The starting design was a nanobody (VHH) modelled against small ribosomal subunit protein uS9, where it sat mainly on helical parts of the target.

Target sequence: MTHAKVIDGRYYGTGKRKNAIARVFLSSGAGNVTVNGRTFDNYFPREILRIIAMQPFAALGKENQFDVEVNVRGGGVSSQAEAVRHGIARALVRLDEHNKPTLKRAGYLTRDARKKERKKPGQPGARKKFQYSKR

Starting nanobody: EVQLVESGGGVVQPGGSLRLSCAASGFTFSDYFMSWVRQAPGKGPEWVSAISPGGDATYYADSVKGRFTISRDNSKNTLYLQMNSLRPEDTALYYCAKDLSFLDGDLDGISSQGTLVTVSS

Predicted complex (target, then binder):
């Protein structure tokens, strides 16, 4: 069933992407978002990163219905935005399990570990040639 | 396999309009955000616009806000970009893309062809 862990009256979700880890706390609200104690647009100044993070809300049609607090660390800024997306998606399932089918079909409930699996057999190919052609 | 085929590009004068279409197959179109990306000659790719799976949320790069309108028809598995008030700097090869993950240099789900838009007198 859901892992509905309510902490301080909020729904908690942990998200991960590469080396980034995001701890997400959701509560009912007007759509205020803070990240590491900073405003959303201050922490993620590129709009596309903010869109990535908020994809679970847009996919459910639930924008601006929740206040979100995020503590994120590790990885680069793009991986952090995806970690936040993953954490929000997991918190939304804990809030209401009926959210799960939509979020799962969109791929927001997985940490995209499949891309890491590809690295092991380094492909002899165009990317290696491009690397050498820089000389 | 994911297939995305753009159409609607062409040559148009400044101030003119074009409507791009992207036919999608090989995935459940209505489950995903869709986006438009463009690449001008000699430049890197630039994100243009995105739309949520239901079509209710739309997003635009600042350079195109107020001039371009993204839309989708989930019953036809088709993504659209209405481009109005075109400028020479909009000249580019336009690609449609599944989702937003192309921003990490991940080209899975981006079409290979694109459709050329040329804005010139």
């Amino acid at each position: 069933m859901t892992h509905a862990k309510v902490i301080d009256g909020r729904y908690y979700g942990t998200g991960k992407r590469k080396n980034a880890i995001a701890r997400v706390f959701l509560s009912s609200g007007a759509g205020n978002v803070t990240v590491n104690g900073r405003t959303f647009d201050n922490y993620f100044p590129r709009e596309i990163l903010r869109i990535i993070a908020m994809q679970p809300f847009a996919a459910l049609g639930k924008e601006n219905q929740f206040d979100v607090e995020v503590n994120v660390r590790g990885g680069g800024v793009s991986s952090q935005a995806e970690a936040v997306r993953h954490g929000i998606a997991r918190a939304l399932v804990r809030l209401d399990e009926h959210n799960k089918p939509t979020l799962k079909r969109a791929g927001y409930l997985t940490r995209d570990a499949r891309k890491k699996e590809r690295k092991k057999p380094g492909q002899p190919g165009a990317r290696k040639k491009f690397q050498y052609s820089k000389r | 396999e994911v297939q995305l085929v753009e159409s609607g590009g062409g040559v148009v004068q400044p101030g003119g309009s074009l409507r791009l279409s992207c036919a999608a197959s090989g995935f459940t179109f209505s489950d995903y955000f869709m986006s438009w990306v463009r690449q001008a000659p000699g430049k890197g790719p630039e994100w243009v616009s995105a739309i949520s799976p239901g079509g209710d949320a739309t997003y635009y790069a600042d350079s195109v806000k107020g001039r371009f309108t993204i839309s989708r028809d989930n019953s036809k598995n088709t993504l659209y970009l209405q481009m109005n008030s075109l400028r020479p700097e909009d000249t580019a090869l336009y690609y449609c893309a599944k989702d937003l993950s192309f921003l990490d240099g991940d080209l899975d789900g981006i079409s290979s062809q694109g459709t050329l838009v040329t804005v010139s007198s």

Residues are numbered sequentially along each chain, not by an antibody scheme. The binder's Trp47, Tyr59, Leu100 and Leu103 covered a hydrophobic patch formed by the target's Ile48, Ile51 and Ile52. Beside it, the target's Gln55 lay against the binder's Phe33 and Leu100 and formed a hydrogen bond with Asp99.

Salt bridges joined binder Asp31 to target Arg105 and binder Lys65 to target Glu47, while binder Asp104 hydrogen-bonded to target Ser78. Like charges also met, with the binder's Asp62 and Asp104 near the target's Glu47 and Glu82, respectively. All structures and effects described here come from computation, not from experiment.

## Variant 1: leucine in place of Asp99

The binder's Asp99, which hydrogen-bonded to the target's Gln55, was changed to leucine. Predicted affinity was far lower than for the starting design, and no reliable binding pose emerged. Leucine is similar in size to aspartate, but its side chain cannot form hydrogen bonds, so it probably left the glutamine without a polar partner.

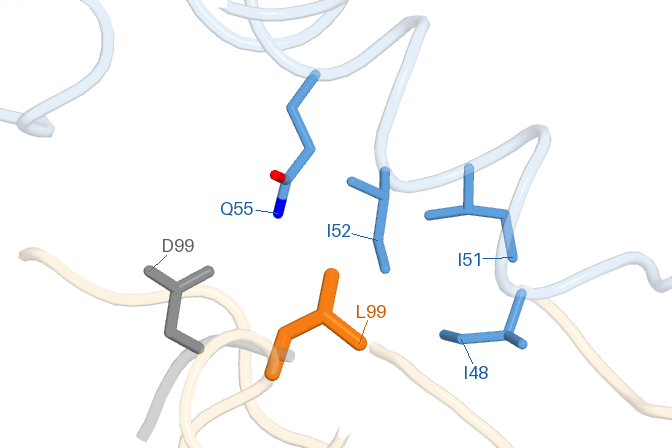
Leucine in place of Asp99 is shown near Ile48, Ile51, Ile52 and Gln55, with the old side chain gray, the new one orange and the target's residues blue. Dashes in these pictures mark polar contacts in a single prediction; some don't hold up in repeat predictions, and the text doesn't count them.

## Variant 2: lysine in place of Asp31

Lysine reversed the charge of the binder's Asp31, which had rested against the target's Arg105 in a salt bridge. This variant greatly underperformed the starting design in silico and could not be placed on the target with confidence. The likely cause was that an attraction to the arginine had become a repulsion.

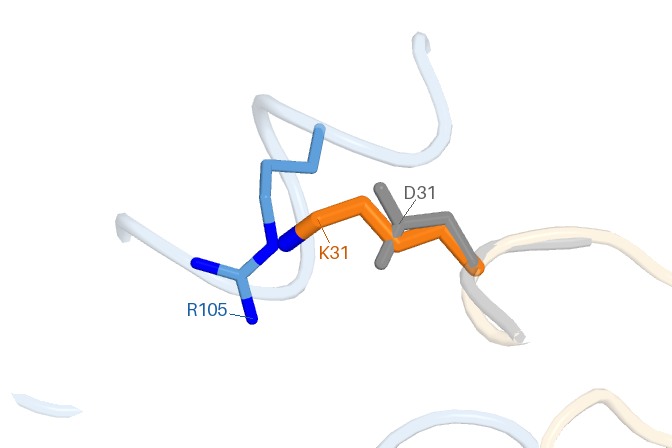
Lysine in place of Asp31 is overlaid on the earlier pose, beside the target's Arg105.

## Variant 3: arginine in place of Pro53

Pro53 of the binder had no consistent contact with the target, and arginine took its place. The substitution was computed to be strongly unfavorable, so the starting design was kept. With no dependable pose, contacts could not explain the result. Proline may have held its loop in shape, or the much longer arginine may have lacked room.

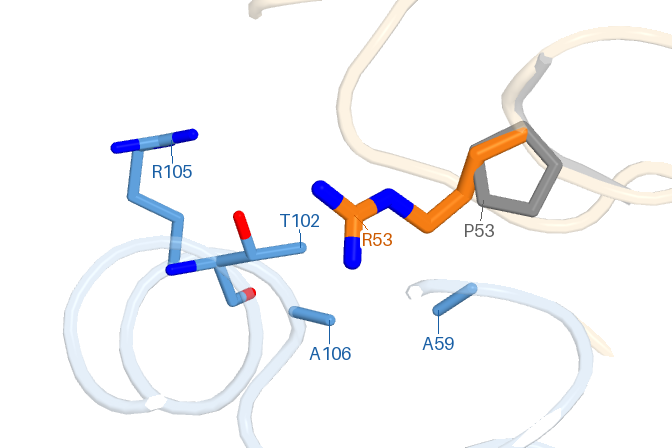
Arginine in place of Pro53 is overlaid on the earlier pose, with the target's Ala59, Thr102, Arg105 and Ala106.

## Variant 4: lysine in place of Asp56

The binder's Asp56, also without a regular partner on the target, was changed to lysine. Predicted affinity was higher, and this became the best design so far.

Lys56 formed a salt bridge with Glu63 in a target loop. The binder also shifted, bringing its Tyr32 against the target's Ala106 and into a hydrogen bond with the backbone of Arg105. A positive charge probably suited the neighborhood of Glu63 better than a negative one, although the new tyrosine contacts may have contributed.

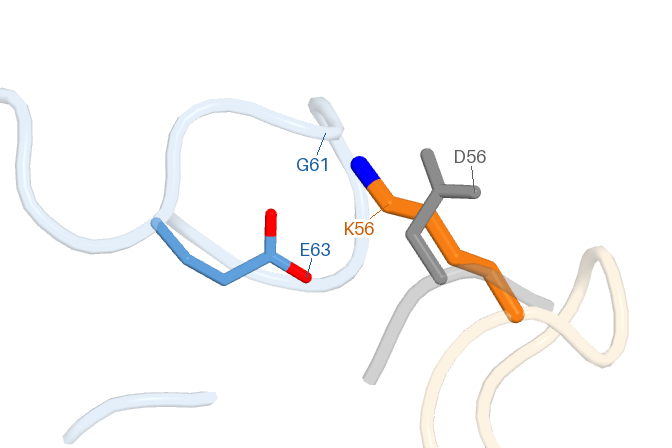
Lysine in place of Asp56 is shown with the target's Gly61 and Glu63.

## Variant 5: leucine in place of Asp31

With Lys56 carried forward, leucine replaced the binder's Asp31, still the salt-bridge partner of the target's Arg105. In silico, the variant underperformed the best design so far by a wide margin, and its pose was uncertain. Because leucine is uncharged, this suggested that losing the acidic group was costly even without adding a repulsion.

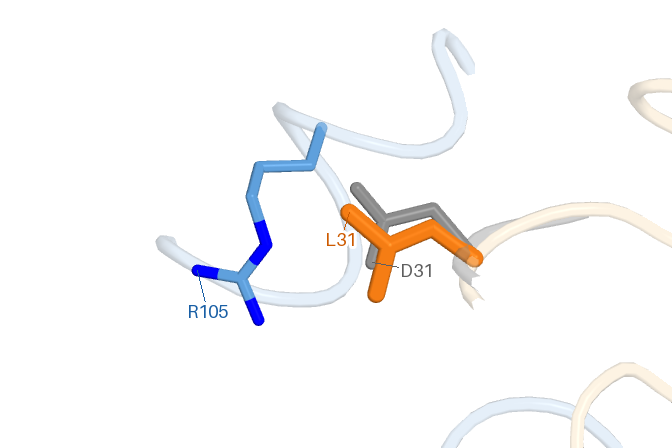
Leucine in place of Asp31 is superimposed on the earlier pose, next to the target's Arg105.

## Variant 6: asparagine in place of Leu100

In the best design so far, the binder's Leu100 lay against the target's Ile48, Ile51, Ile52 and Gln55. Asparagine in its place gave a much lower predicted affinity and was not kept. No convincing pose was found. The two side chains have similar shapes, but a polar amide was presumably a poor match for a surface made of isoleucines.

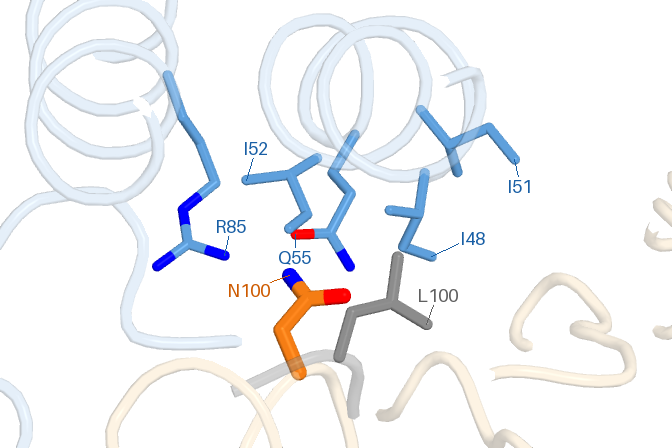
Asparagine in place of Leu100 is overlaid on the earlier pose, among the target's Ile48, Ile51, Ile52, Gln55 and Arg85.

## Variant 7: glutamate in place of Leu100

Glutamate was tried in place of the same binder leucine, over the target's isoleucines and Gln55. This was computed to be highly unfavorable, and the binding pose was left in doubt. Burying a carboxylate strips away its water, and hydrocarbon side chains offer nothing in return, which probably accounted for the loss.

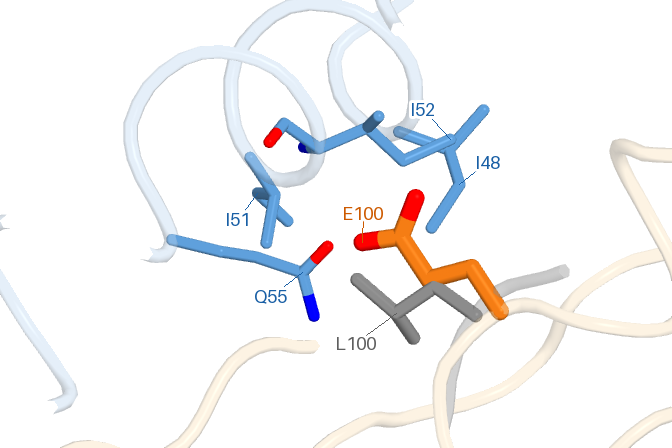
Glutamate in place of Leu100 is superimposed on the earlier pose, with the target's Ile48, Ile51, Ile52 and Gln55.

## Variant 8: threonine in place of Asp31

Threonine, small and polar but neutral, replaced the binder's Asp31 opposite its salt-bridge partner, the target's Arg105. Predicted affinity was lower than for the best design so far, so aspartate stayed.

Thr31 still touched Arg105 but could not form the salt bridge. The pose moved, and binder Lys56 lost its pairing with target Glu63. Threonine cost less than lysine or leucine had, but all three results pointed to a preference for negative charge here.

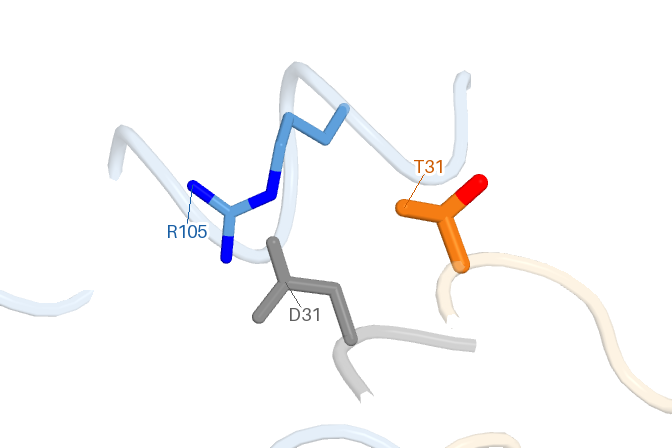
Threonine in place of Asp31 is shown beside the target's Arg105.

## Variant 9: leucine in place of Phe33

The binder's Phe33, which rested on the target's Gln55 and Ala58, was changed to leucine. The variant underperformed severely in silico and yielded no trustworthy pose. Hydrophobic character alone was apparently not enough, and the broad, flat ring may have covered this stretch of helix in a way that a smaller, branched side chain could not.

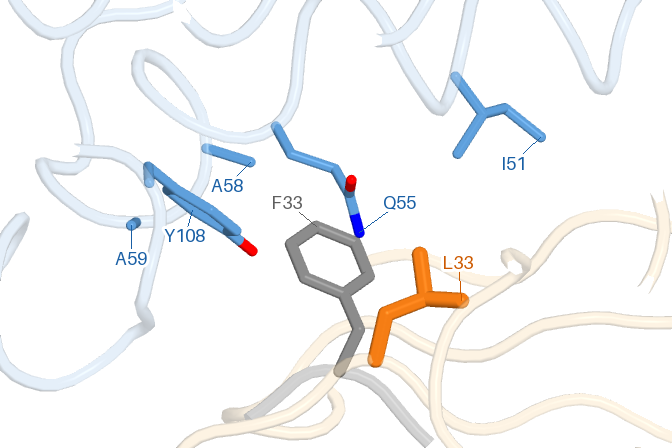
Leucine in place of Phe33 is shown with the target's Ile51, Gln55, Ala58, Ala59 and Tyr108.

## Variant 10: phenylalanine in place of Tyr32

Tyr32 of the binder touched the target's Ala106 and hydrogen-bonded to the backbone of Arg105. Phenylalanine in its place kept the ring and removed the hydroxyl. The substitution was computed to be favorable and joined Lys56 in the best design so far.

Phe32 stayed against Ala106 in a shifted pose, without the hydrogen bond. The ring thus seemed to be the useful part. A hydroxyl at an interface gives up contact with water, and its new hydrogen bond does not always repay that cost.

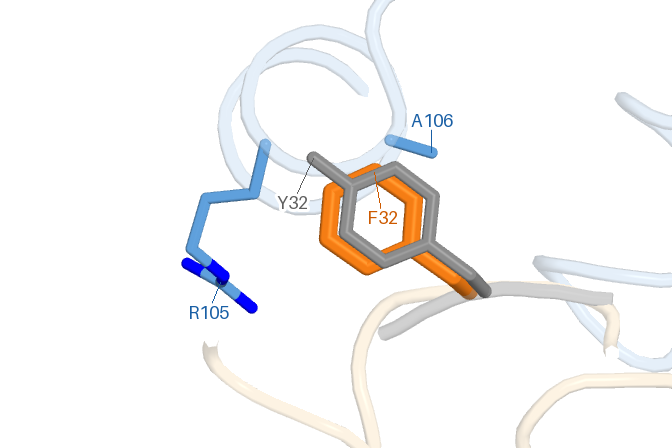
Phenylalanine in place of Tyr32 is shown with the target's Arg105 and Ala106.

## Variant 11: asparagine in place of Phe32

Asparagine then replaced the binder's new Phe32, which lay on the target's Ala106. Predicted affinity was far lower, and phenylalanine was retained. Asn32 made no lasting contact with the target, and the salt bridge from binder Lys56 to target Glu63 disappeared. This supported the idea that the position needed a ring large enough to reach Ala106.

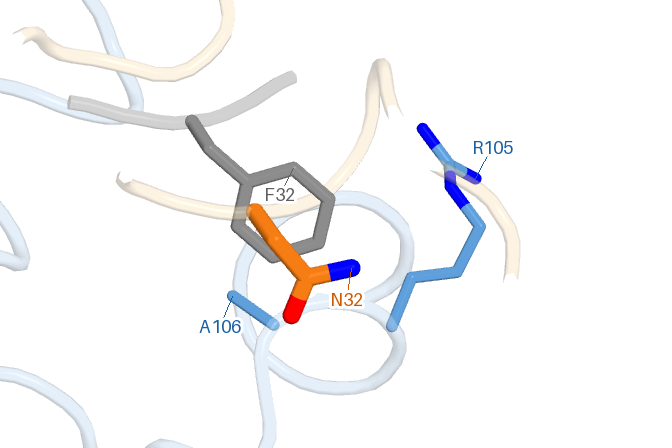
Asparagine in place of Phe32 is shown near the target's Arg105 and Ala106.

## Variant 12: tyrosine in place of Pro53

By this stage the binder's Pro53 sat against the target's Ala59. Tyrosine in its place was computed to be very unfavorable relative to the best design so far, and the variant had no well-defined pose. Tyrosine and arginine differ in chemistry but are both large and both lack proline's backbone constraint, so crowding or a disturbed loop could explain either result.

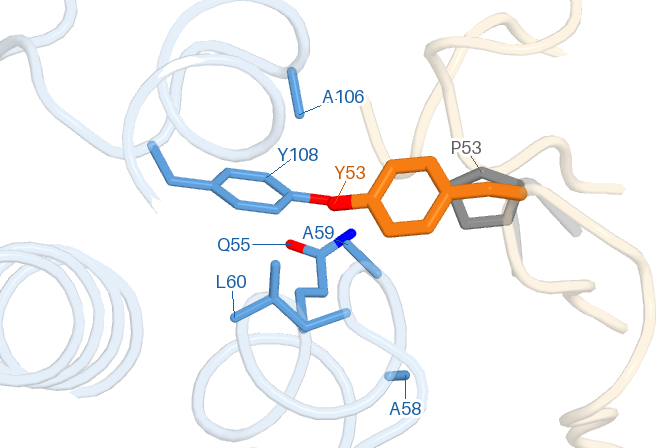
Tyrosine in place of Pro53 is overlaid on the earlier pose, near target residues including Ala58, Ala59, Ala106 and Tyr108.

## Variant 13: phenylalanine in place of Leu100

Phenylalanine replaced the binder's Leu100, which in the current pose touched the target's Ile48 and Ile52. This variant outperformed the best design so far in silico and was carried forward.

Phe100 reached Ile51 and Gln55 as well as Ile48 and Ile52, and the binder's Phe102 came into contact with Ile48. The salt bridge between binder Lys56 and target Glu63 was lost, but fuller coverage of the hydrophobic patch apparently outweighed it. That reading also fit the poor showing of asparagine and glutamate here.

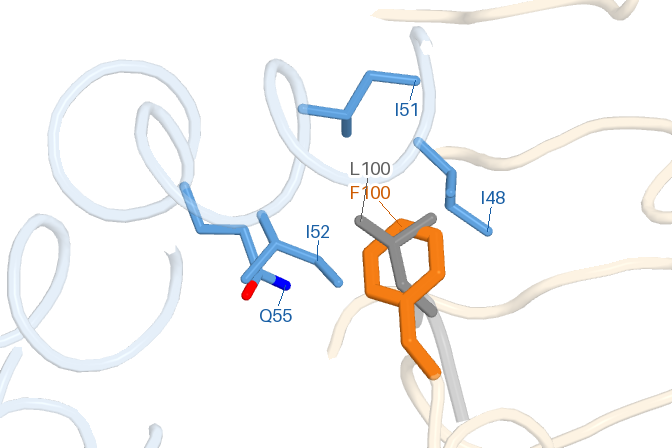
Phenylalanine in place of Leu100 is shown with the target's Ile48, Ile51, Ile52 and Gln55.

## Variant 14: tyrosine in place of Asp106

The binder's Asp106, which only grazed the target's Glu117, was changed to tyrosine. Predicted affinity was about the same, and the substitution was not adopted. As the pose shifted, Tyr106 hydrogen-bonded to the target's Arg114, while binder Val37 lost contact with target Phe130. The gain and the loss may have roughly cancelled.

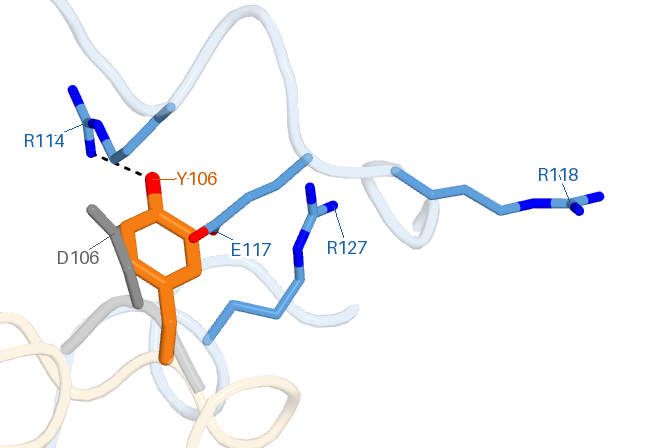
Tyrosine in place of Asp106 is shown among the target's Arg114, Glu117, Arg118 and Arg127.

## Variant 15: serine in place of Asp108

Serine replaced the binder's Asp108, which had only glancing contact with Glu117, Lys119 and Gln123 in a target loop. In silico, the variant performed on a par with the best design so far, which stayed unchanged. The pose moved, and Ser108 found no stable partner. The aspartate had probably contributed little in this region of mixed charge.

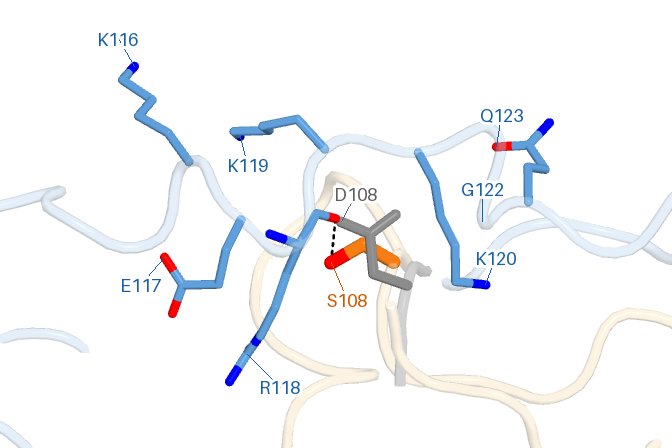
Serine in place of Asp108 is shown near target residues including Glu117, Lys119 and Gln123.

## Variant 16: asparagine in place of Asp99

Asparagine, the neutral amide counterpart of aspartate, replaced the binder's Asp99, the hydrogen-bond partner of the target's Gln55. The substitution was computed to be unfavorable and was dropped.

Asn99 kept the hydrogen bond, and binder Lys56 regained its salt bridge with target Glu63, so the contacts did not explain the decline. Together with the larger loss for leucine, the result suggested that a polar group helped here and that a charged carboxylate served better than an amide.

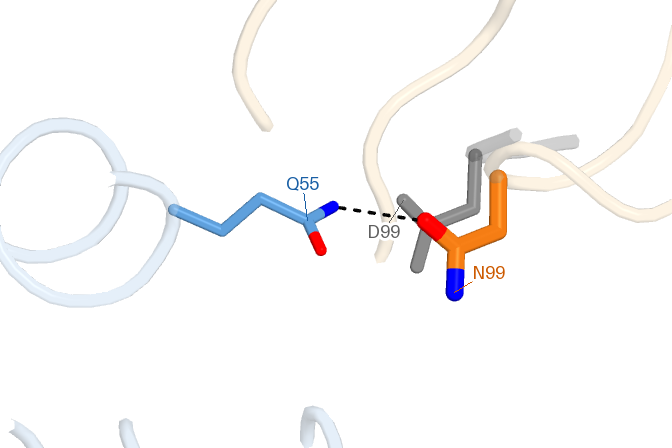
Asparagine in place of Asp99 is shown beside the target's Gln55.

## The resulting design and what the target favors

The best design overall was variant 13, with phenylalanine in place of Tyr32, lysine in place of Asp56 and phenylalanine in place of Leu100. Its predicted affinity was far higher than that of the starting design, and its interface was modelled with confidence.

Final nanobody: EVQLVESGGGVVQPGGSLRLSCAASGFTFSDFFMSWVRQAPGKGPEWVSAISPGGKATYYADSVKGRFTISRDNSKNTLYLQMNSLRPEDTALYYCAKDFSFLDGDLDGISSQGTLVTVSS

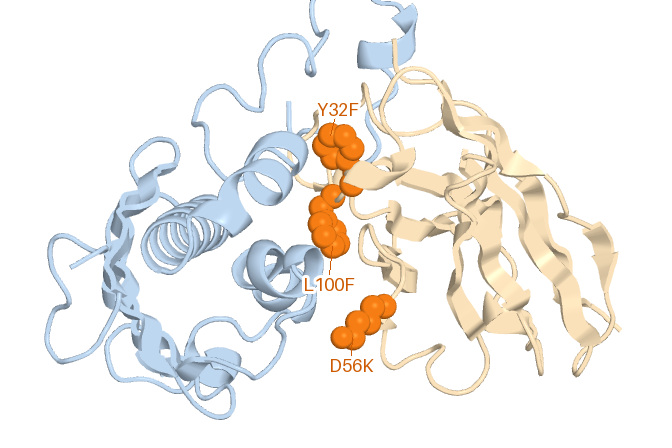
The whole final complex is shown with the target pale blue, the binder pale orange and the side chains that differ from the start as orange spheres.

The predictions favored broad hydrophobic coverage of the target's Ile48, Ile51 and Ile52, with phenylalanine at binder position 100 alongside Trp47, Tyr59, Phe102 and Leu103. They also favored phenylalanine at binder position 32, against target Ala106, and at 33, against target Gln55 and Ala58. The target's Phe130 drew further contacts from the binder's Val37, Pro45, Tyr95, Phe102 and Ile110, though none of these was varied.

Among polar residues, the predictions preferred aspartate at binder position 31, facing target Arg105, and at 99, facing target Gln55. Lysine was preferred to aspartate at binder position 56, although its salt bridge was absent from the final model. The substitutions tried at 106 and 108 made little difference.

The changes to avoid in the binder, according to these predictions, were a polar or charged side chain at 100, loss of the aromatic ring at 32 or 33, loss of the negative charge at 31 or 99, and a bulky residue in place of Pro53.